Interviewer: The target is a zinc ribbon domain-containing protein from Chloroflexota, with this sequence: MMHIRCQRCGWSFTLSQEAVAAALEEVEAQKARHYSLECPHCRKVIKVPVQELRRHRPLSPQPESPPETQDSQE

The starting antibody Fv, numbered sequentially along each chain, is: VH: EVQLVESGGGLVQPGGSLRLSCAASGFDISRYYMHWVRKAPGKGLEWVARINARSGSTRYADSVKGRFTISADTSKNTAYLQMNSLRAEDTAVYYCSRAMPGYVLLLDYWGQGTLVTVSS VL: DIQMTQSPSSLSASVGDRVTITCRASQDIDDNLAWYQEKPGKAPKLLIYSANTLESGVPSRFSGSRSGTDFTLTISSLQPEDFATYYCQQYDSSPKTFGQGTKVEIK

Predicted structure:
């Protein structure tokens, strides 16, 4: 679990182990230095450095039911 | 070289449907957020929808939510916009675009656009 | 939603002129602002991001600056290929929003 606090509105939330693993796969494939996500409360974009994602990397990725992914039903 | 080519625009009556395609080359769409942005006549650019093509995560502008569906077929390296219940105010040039690596909202490459006209 | 107010809507200028376009955000967006160039029949092109960072391959006559929520695109010496429509875009918060555009025309 990775805890995140929005610097705009102060809202706190967590990324699951599955979300952290997925974010790492994206940023490593892109060769990016950070992962971006939207605050669930105020929609401000939050940048998470790749190093922070690595510090929370799961030891054994759990196969999550993909969020079927919000577009894959289409 | 990164290229995005939109297709599928045309003339359609109000209440009709149309499906736009965005064929990508020079990169793998499964690694990126893909976006649709539109420009109505006499108006500026308006964001429409985005998808993370790997996870399937989507978001929509309030103006199109419930009527438009963004999707991706990674085996064809193509994103789609299904537009249902079209209205006159949906008339626009529709652009496909890619988010810059590490970003969700900043766009680095765009297609040339495809025109959708919703008219009786 | 964050509104981006861009001015002027259009301007006429000669080759060699210094051109300034402004964009104001309705709230604080940090440096999360991009400038795009659009020409008829062509894809929009990213010029500047992070308020003042030039995208690779963009000529150094383009520059960006920020003062609070006011952002400026400057073309120091206008060239024939610079006649186009320019848009600012905030990427600080969803939904992303654009200014209404500034058309730069030949005088």
């Amino acid at each position: 679990m990775m805890h995140i606090r929005c610097q705009r509105c102060g809202w706190s939330f967590t990324l699951s182990q599955e979300a952290v693993a997925a974010a790492l796969e994206e940023v490593e494939a892109q060769k990016a230095r950070h992962y971006s996500l939207e605050c669930p409360h105020c929609r401000k974009v939050i940048k998470v450095p790749v190093q922070e994602l690595r510090r929370h990397r799961p030891l054994s990725p759990q196969p999550e039911s993909p969020p079927e992914t919000q577009d894959s039903q289409e | 070289e990164v290229q995005l080519v939109e297709s599928g625009g045309g003339l359609v009556q109000p209440g009709g449907s149309l499906r736009l395609s965005c064929a990508a080359s020079g990169f793998d769409i499964s690694r990126y957020y893909m976006h649709w942005v539109r420009k109505a006549p006499g108006k500026g650019l308006e964001w429409v929808a985005r998808i993370n093509a790997r996870s399937g995560s989507t978001r929509y502008a309030d103006s199109v939510k419930g009527r438009f569906t963004i999707s991706a077929d990674t085996s064809k390296n193509t994103a789609y916009l299904q537009m249902n219940s079209l209205r006159a105010e949906d008339t626009a040039v529709y652009y496909c675009s890619r988010a810059m690596p590490g970003y969700v909202l900043l766009l680095d490459y765009w297609g040339q656009g495809t025109l959708v006209t919703v008219s009786s | 939603d964050i509104q981006m107010t861009q001015s002027p809507s259009s301007l006429s200028a000669s080759v060699g002129d210094r051109v300034t376009i402004t964009c104001r955000a309705s709230q604080d967006i940090d440096d999360n602002l991009a400038w795009y160039q659009e020409k008829p029949g062509k894809a929009p092109k990213l010029l500047i991001y992070s308020a003042n960072t030039l995208e690779s391959g963009v000529p150094s006559r383009f520059s960006g600056s920020r003062s609070g929520t006011d952002f400026t695109l400057t073309i120091s010496s206008l060239q024939p290929e610079d006649f186009a429509t320019y848009y600012c875009q905030q990427y600080d918060s969803s939904p992303k929003t654009f200014g209404q555009g500034t058309k730069v025309e030949i005088k």

What does the site look like?

Designer: A target helix presents Glu25, Glu26, Ala29 and Gln30 to the heavy chain. Beside it, strands carry His34, Ser36, Glu38 and Val45, while target Arg8, Arg43 and Lys44 face the light chain. Every structure and outcome here is an in silico prediction, and none is a measurement of binding.

Interviewer: What happens with heavy-chain I51Y/L105K?

Designer: It is predicted to be very harmful. In CDR-H3, Leu105 packs against target Val45; lysine keeps that contact and adds a salt bridge to Glu38. However, the heavy chain loses contacts with target Glu25, Ala29 and His34. Position 51 has no steady target contact either way, so tyrosine may disturb CDR-H2 from within, but either mutation could be responsible.

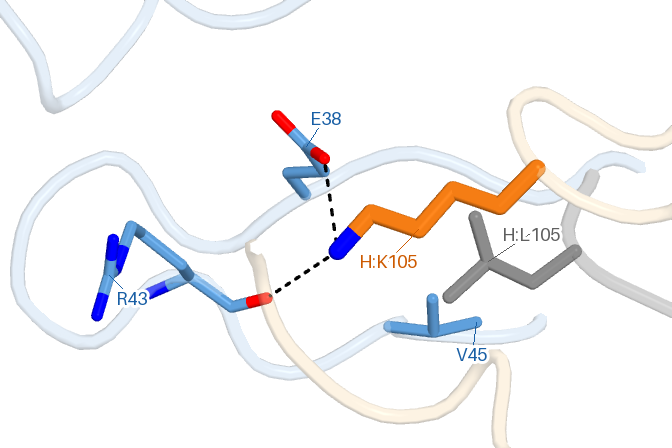
Heavy-chain L105K near target Glu38, Arg43 and Val45, with the old side chain gray, the new one orange and target residues blue. Here and below, any dashes link polar atoms that lie close in one sampled model; the description keeps to bonds found in a majority of the models.

Interviewer: And heavy-chain R31H with light-chain N32D?

Designer: This pair is predicted to be helpful and becomes the incumbent, the design to beat. In CDR-H1, histidine keeps arginine's contacts with target Ala29 and Gln30 and also rests against Glu25. In CDR-L1, an asparagine that only grazes target Lys44 becomes an aspartate paired with Lys47. Either the packing or the charge match could explain the gain.

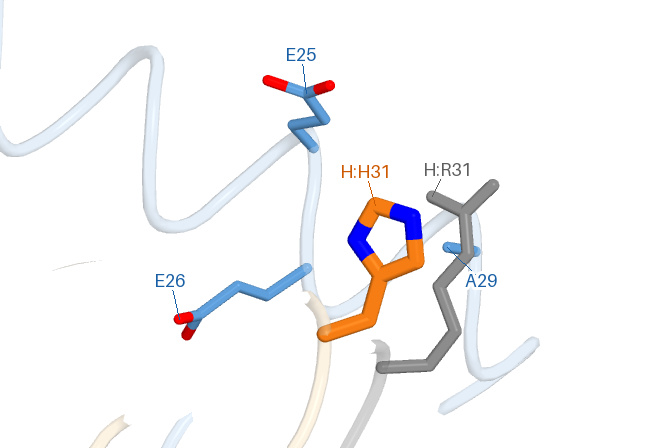
Heavy-chain R31H beside target Glu25, Glu26 and Ala29.

Interviewer: What about heavy-chain H31Y/N52K?

Designer: The mutant is predicted to be helpful, and both mutations carry forward. Tyrosine's larger ring extends the packing to target Glu26, and its hydroxyl hydrogen-bonds to Glu25. In CDR-H2, lysine turns asparagine's hydrogen bond with Glu26 into a salt bridge. Both plausibly suit this acidic helix, although heavy-chain Gly102 loses its backbone pairing with target Ser36.

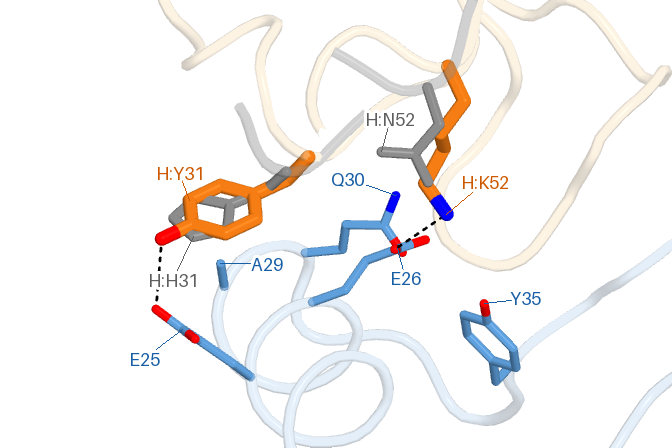
Heavy-chain H31Y/N52K with target Glu25, Glu26, Ala29, Gln30 and Tyr35.

Interviewer: How does heavy-chain R59S with light-chain D28Y fare?

Designer: It is predicted to be harmless, with no gain, so the incumbent stays. Serine gives up Arg59's salt bridge to target Glu38 but also removes a positive charge near target Arg43; those effects may cancel. Light-chain residue 28 hydrogen-bonds to target Arg8 through its backbone, which tyrosine preserves.

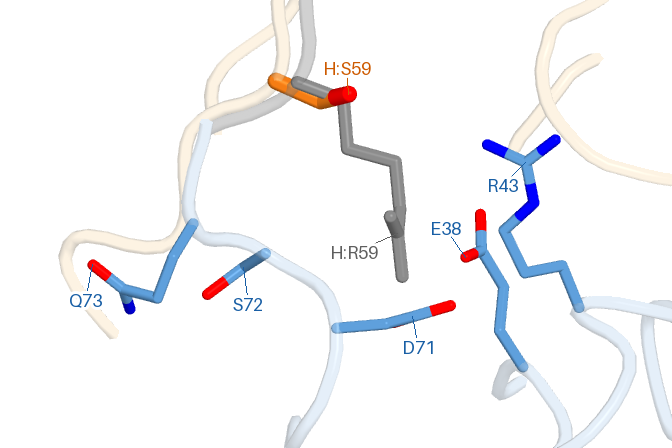
Heavy-chain R59S near target Glu38 and Arg43.

Interviewer: Take heavy-chain P101T with light-chain Y91W.

Designer: That combination is predicted to be very harmful. Threonine keeps proline's contact with target Gln30 and adds Ala32. In CDR-L3, tryptophan packs against target Lys47, where tyrosine only brushes Val45. Yet heavy-chain Gly102 loses its hydrogen bond to Gln30. Proline may hold CDR-H3 in shape, though the bulky tryptophan could also be at fault.

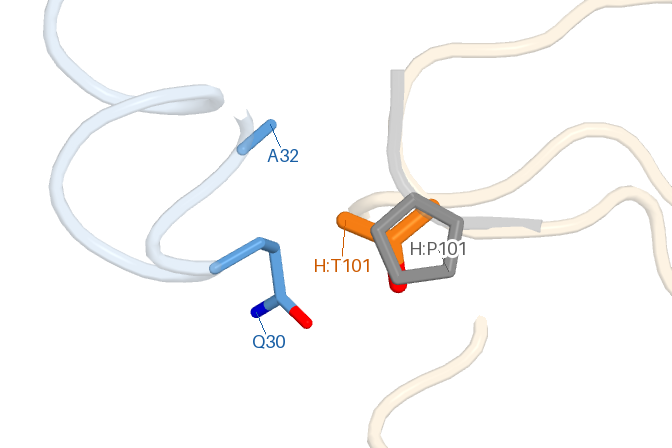
Heavy-chain P101T beside target Gln30 and Ala32.

Interviewer: What does heavy-chain R50N/Y103L do?

Designer: It is predicted to be harmful. Asparagine loses Arg50's salt bridge to target Glu38. Tyr103 lies against both target His34 and Lys47, whereas leucine reaches only Lys47, and neighbouring Gly102 loses its hydrogen bond to His34. Both mutations remove contacts, so the cost cannot be assigned to one.

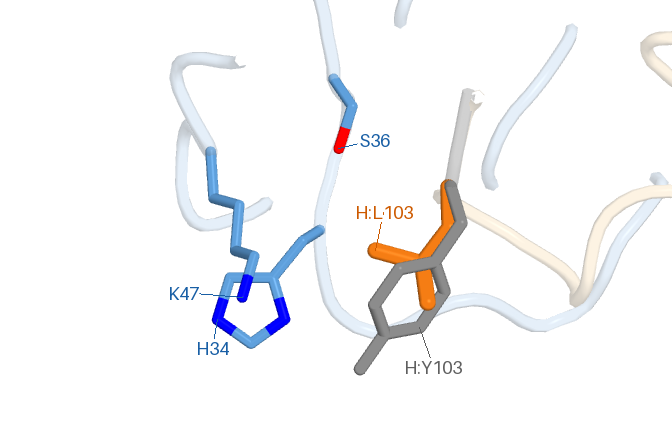
Heavy-chain Y103L with target His34, Ser36 and Lys47.

Interviewer: And heavy-chain V104I/L107S?

Designer: These are predicted to be helpful together, giving a new incumbent. Isoleucine keeps valine's packing on target Ser36 and Val45 and trades Glu38 for Leu37, while heavy-chain Gly102 regains its backbone pairing with Ser36. The extra carbon may fit the strands more snugly. Position 107 has no steady target contact before or after, so any contribution is probably indirect.

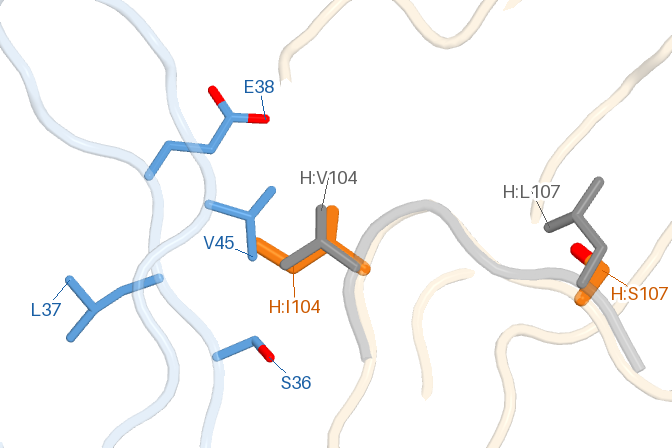
Heavy-chain V104I/L107S with target Ser36, Leu37, Glu38 and Val45.

Interviewer: Where does heavy-chain Y31F/R54G land?

Designer: It is predicted to be harmless, and the incumbent stands. Phenylalanine covers target Glu26 and Ala29 as tyrosine does, and touches Glu25 too. Glycine removes Arg54's salt bridge to Glu25. Unless the changes offset each other, neither the hydroxyl nor that bridge seems essential.

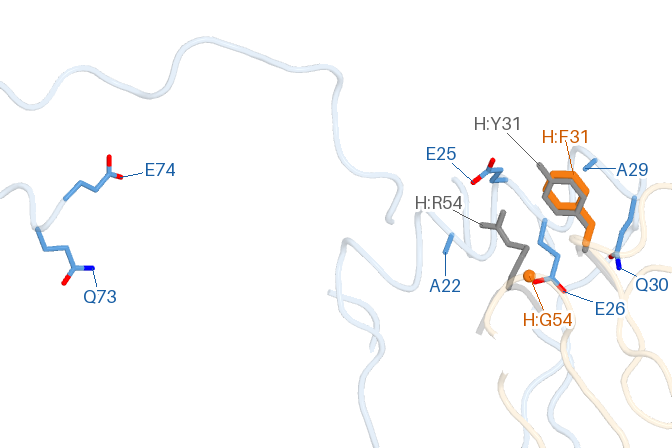
Heavy-chain Y31F/R54G near target Glu25, Glu26, Ala29 and Gln30.

Interviewer: What about heavy-chain R59D with light-chain I29L?

Designer: This mutant is predicted to be neutral and is not kept. Arg59 by now only grazes target Glu38, and aspartate forms a salt bridge with target Arg43 instead. However, heavy-chain Arg50 now sits near that same arginine, perhaps cancelling the benefit. Light-chain residue 29 merely loses a faint contact with target Arg8.

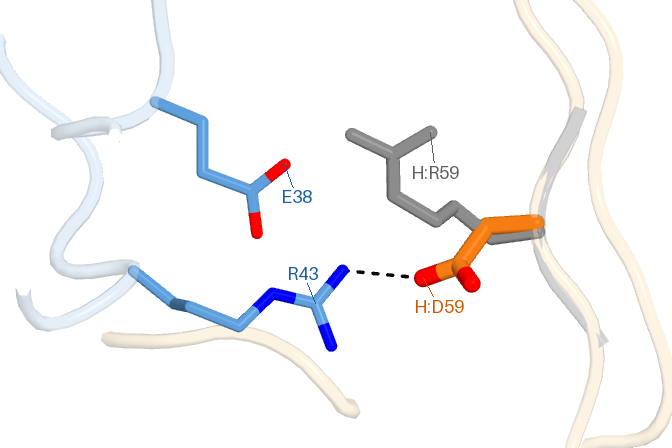
Heavy-chain R59D near target Glu38 and Arg43.

Interviewer: Consider heavy-chain Y31W with light-chain I29D.

Designer: The pair is predicted to be harmless but no advance. Tryptophan keeps tyrosine's contacts with the target helix and adds Glu25, suggesting that various rings fit there. Light-chain Asp29, like isoleucine, hardly reaches target Arg8, although neighbouring Asp28 gains a salt bridge to it. Meanwhile, heavy-chain Ile104 slips off target Val45.

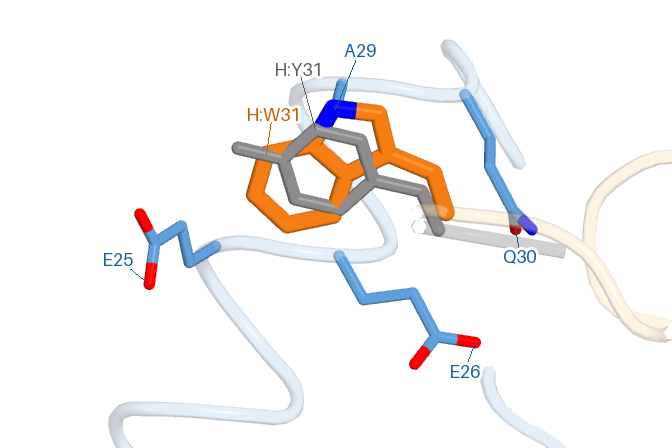
Heavy-chain Y31W with target Glu25, Glu26, Ala29 and Gln30.

Interviewer: How about heavy-chain I104A with light-chain Y91M?

Designer: It is predicted to be harmful. Alanine is too short to retain isoleucine's packing on target Ser36, Leu37 and Val45. The antibody shifts position, and heavy-chain Gly102 loses bonds to target His34 and Ser36. Light-chain residue 91 makes only glancing contact either way, so the lost bulk at 104 is the likelier cause.

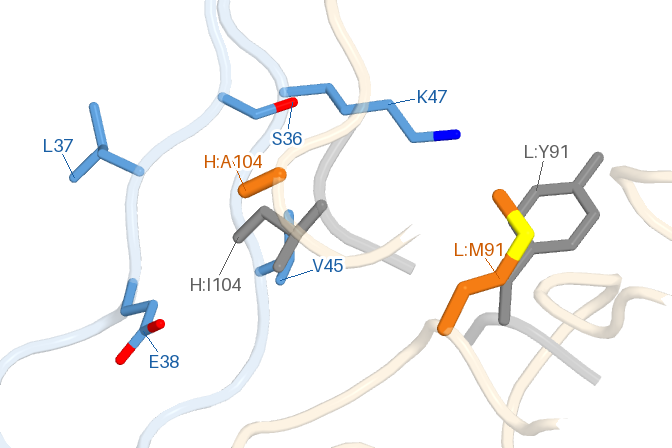
Heavy-chain I104A and light-chain Y91M with target Ser36, Leu37, Val45 and Lys47.

Interviewer: And heavy-chain Y103R with light-chain S93D?

Designer: Together they are predicted to be very harmful. Arginine abandons tyrosine's packing on target His34 and Lys47, and its charge may be unwelcome near that lysine. Heavy-chain Gly102 also loses its bond to target Gln30. In CDR-L3, aspartate replaces serine's faint contacts with a salt bridge to target Arg8, which does not rescue the mutant.

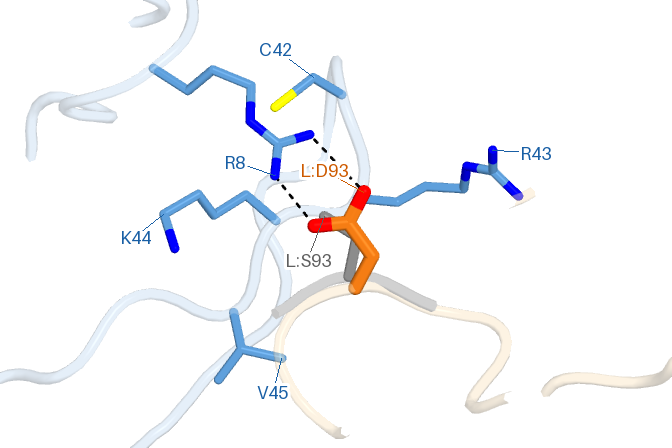
Light-chain S93D near target Arg8, Arg43, Lys44 and Val45.

Interviewer: What comes of heavy-chain G102S with light-chain D30W?

Designer: This one is predicted to be harmful. Glycine's backbone hydrogen-bonds to target Gln30, His34 and Ser36. Serine adds side-chain contact with His34 but loses the Gln30 bond and the backbone pairing with Ser36, hinting that there is little room. Tryptophan trades light-chain Asp30's salt bridge to target Lys44 for packing on Gln7 and Lys44, which may also matter.

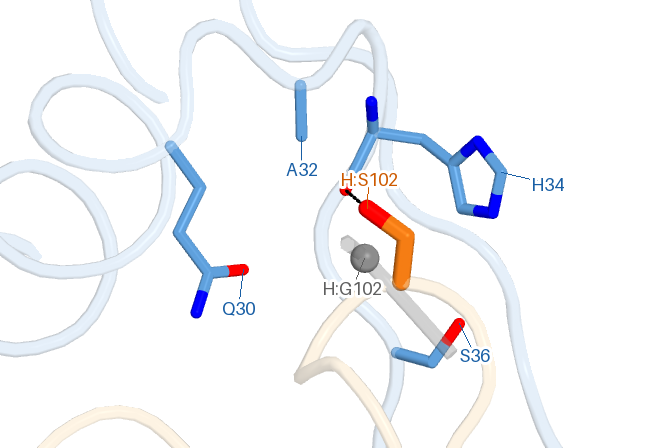
Heavy-chain G102S with target Gln30, Ala32, His34 and Ser36.

Interviewer: What about light-chain I29E/D30Y?

Designer: It is predicted to be harmless, leaving the incumbent in place. Glutamate, like isoleucine, only skims target Arg8. Tyrosine swaps the salt bridge to target Lys44 for packing on Gln7 and Lys44, much as tryptophan does. That points toward heavy-chain G102S as the previous mutant's problem, without proving it.

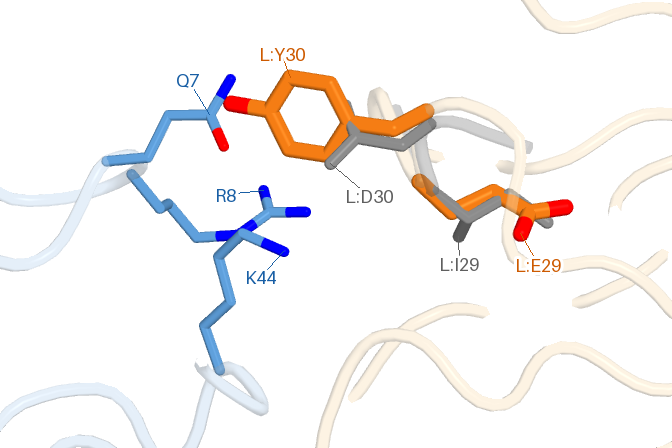
Light-chain I29E/D30Y near target Gln7, Arg8 and Lys44.

Interviewer: Take heavy-chain Y32N with light-chain P95Y.

Designer: The combination is predicted to be harmful. In CDR-H1, asparagine replaces tyrosine's packing on target Gln30 with a hydrogen bond, while heavy-chain Gly102 loses its own bond to Gln30. Light-chain Pro95 scarcely touches target Arg43, and tyrosine makes no steady contact, but removing proline could reshape CDR-L3.

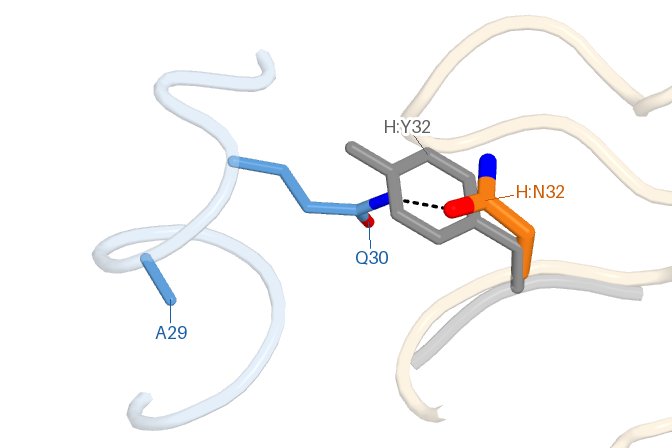
Heavy-chain Y32N beside target Ala29 and Gln30.

Interviewer: And heavy-chain Y31R/P101F?

Designer: It is predicted to be very harmful. Arginine, the starting residue, now only brushes the helix that tyrosine packs against. Phenylalanine keeps proline's contacts with target Gln30 and Ala32 and adds Glu26 and Val27, but heavy-chain Tyr32, Lys52 and Arg54 all lose helix contacts. The large ring may wedge them away, though the reversion could contribute too.

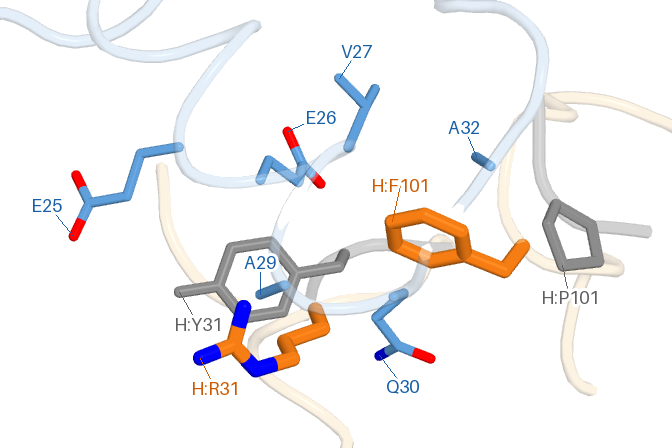
Heavy-chain Y31R/P101F with target Glu26, Val27, Ala29, Gln30 and Ala32.

Interviewer: How does heavy-chain Y103W/L105Y do?

Designer: This mutant is predicted to be neutral, so it is set aside. Tryptophan preserves the packing on target His34 and Lys47, consistent with a preference for an aromatic ring. Tyrosine keeps leucine's contact with target Val45 and adds packing and a hydrogen bond to Glu38, without a net benefit.

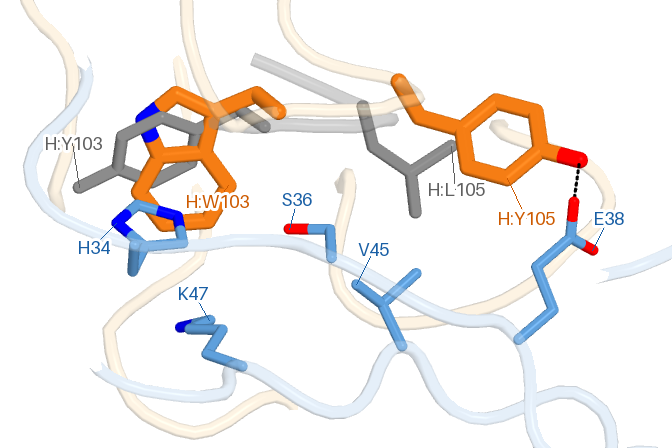
Heavy-chain Y103W/L105Y with target His34, Glu38, Val45 and Lys47.

Interviewer: What about heavy-chain Y32P with light-chain D32L?

Designer: It is predicted to be harmless, and the incumbent remains. Proline gives up most of tyrosine's contact with target Gln30, though heavy-chain Tyr31 now packs there. Leucine loses the salt bridge to target Lys47. The contacts do not readily explain the tolerance, but neither replaced side chain appears indispensable.

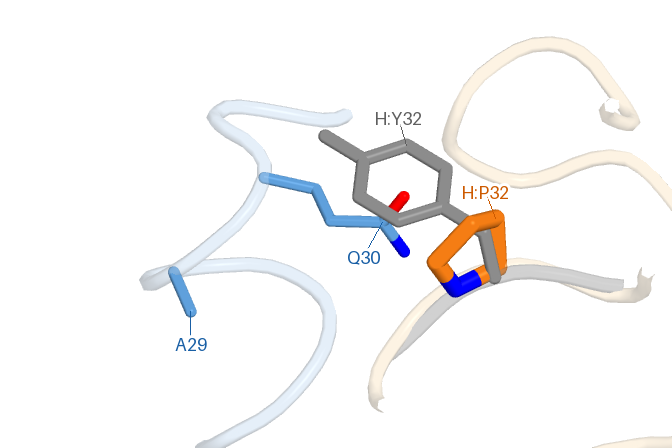
Heavy-chain Y32P beside target Ala29 and Gln30.

Interviewer: Which design comes out best overall?

Designer: The one carrying heavy-chain R31Y/N52K/V104I/L107S and light-chain N32D. It is predicted to bind far better than the start, with a confidently modelled interface. Its sequence is: VH: EVQLVESGGGLVQPGGSLRLSCAASGFDISYYYMHWVRKAPGKGLEWVARIKARSGSTRYADSVKGRFTISADTSKNTAYLQMNSLRAEDTAVYYCSRAMPGYILLSDYWGQGTLVTVSS VL: DIQMTQSPSSLSASVGDRVTITCRASQDIDDDLAWYQEKPGKAPKLLIYSANTLESGVPSRFSGSRSGTDFTLTISSLQPEDFATYYCQQYDSSPKTFGQGTKVEIK

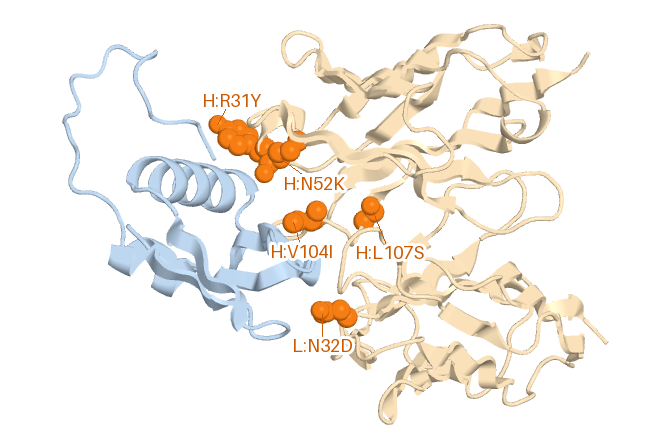
The final complex, target pale blue and binder pale orange, with side chains that differ from the start as orange spheres.

Interviewer: So what does this target want from a binder?

Designer: The predictions favor a close-fitting heavy-chain CDR-H3: Pro101 against target Gln30, Gly102 with its backbone bonded to Gln30, His34 and Ser36, an aromatic at 103 across His34 and Lys47, and isoleucine at 104 on Ser36, Leu37 and Val45. Along the acidic helix, they favor an aromatic at heavy-chain 31 and lysine at 52 paired with target Glu26.

Light-chain aspartates complement target Arg8, Lys44 and Lys47, though those at 30 and 32 appear replaceable, as do heavy-chain Arg54 and Arg59. Because the mutations come in pairs, individual preferences remain inferences. The predictions disfavor replacing heavy-chain Pro101 or Gly102, removing the ring at 103, shrinking 104, or gaining a salt bridge at the expense of this central fit.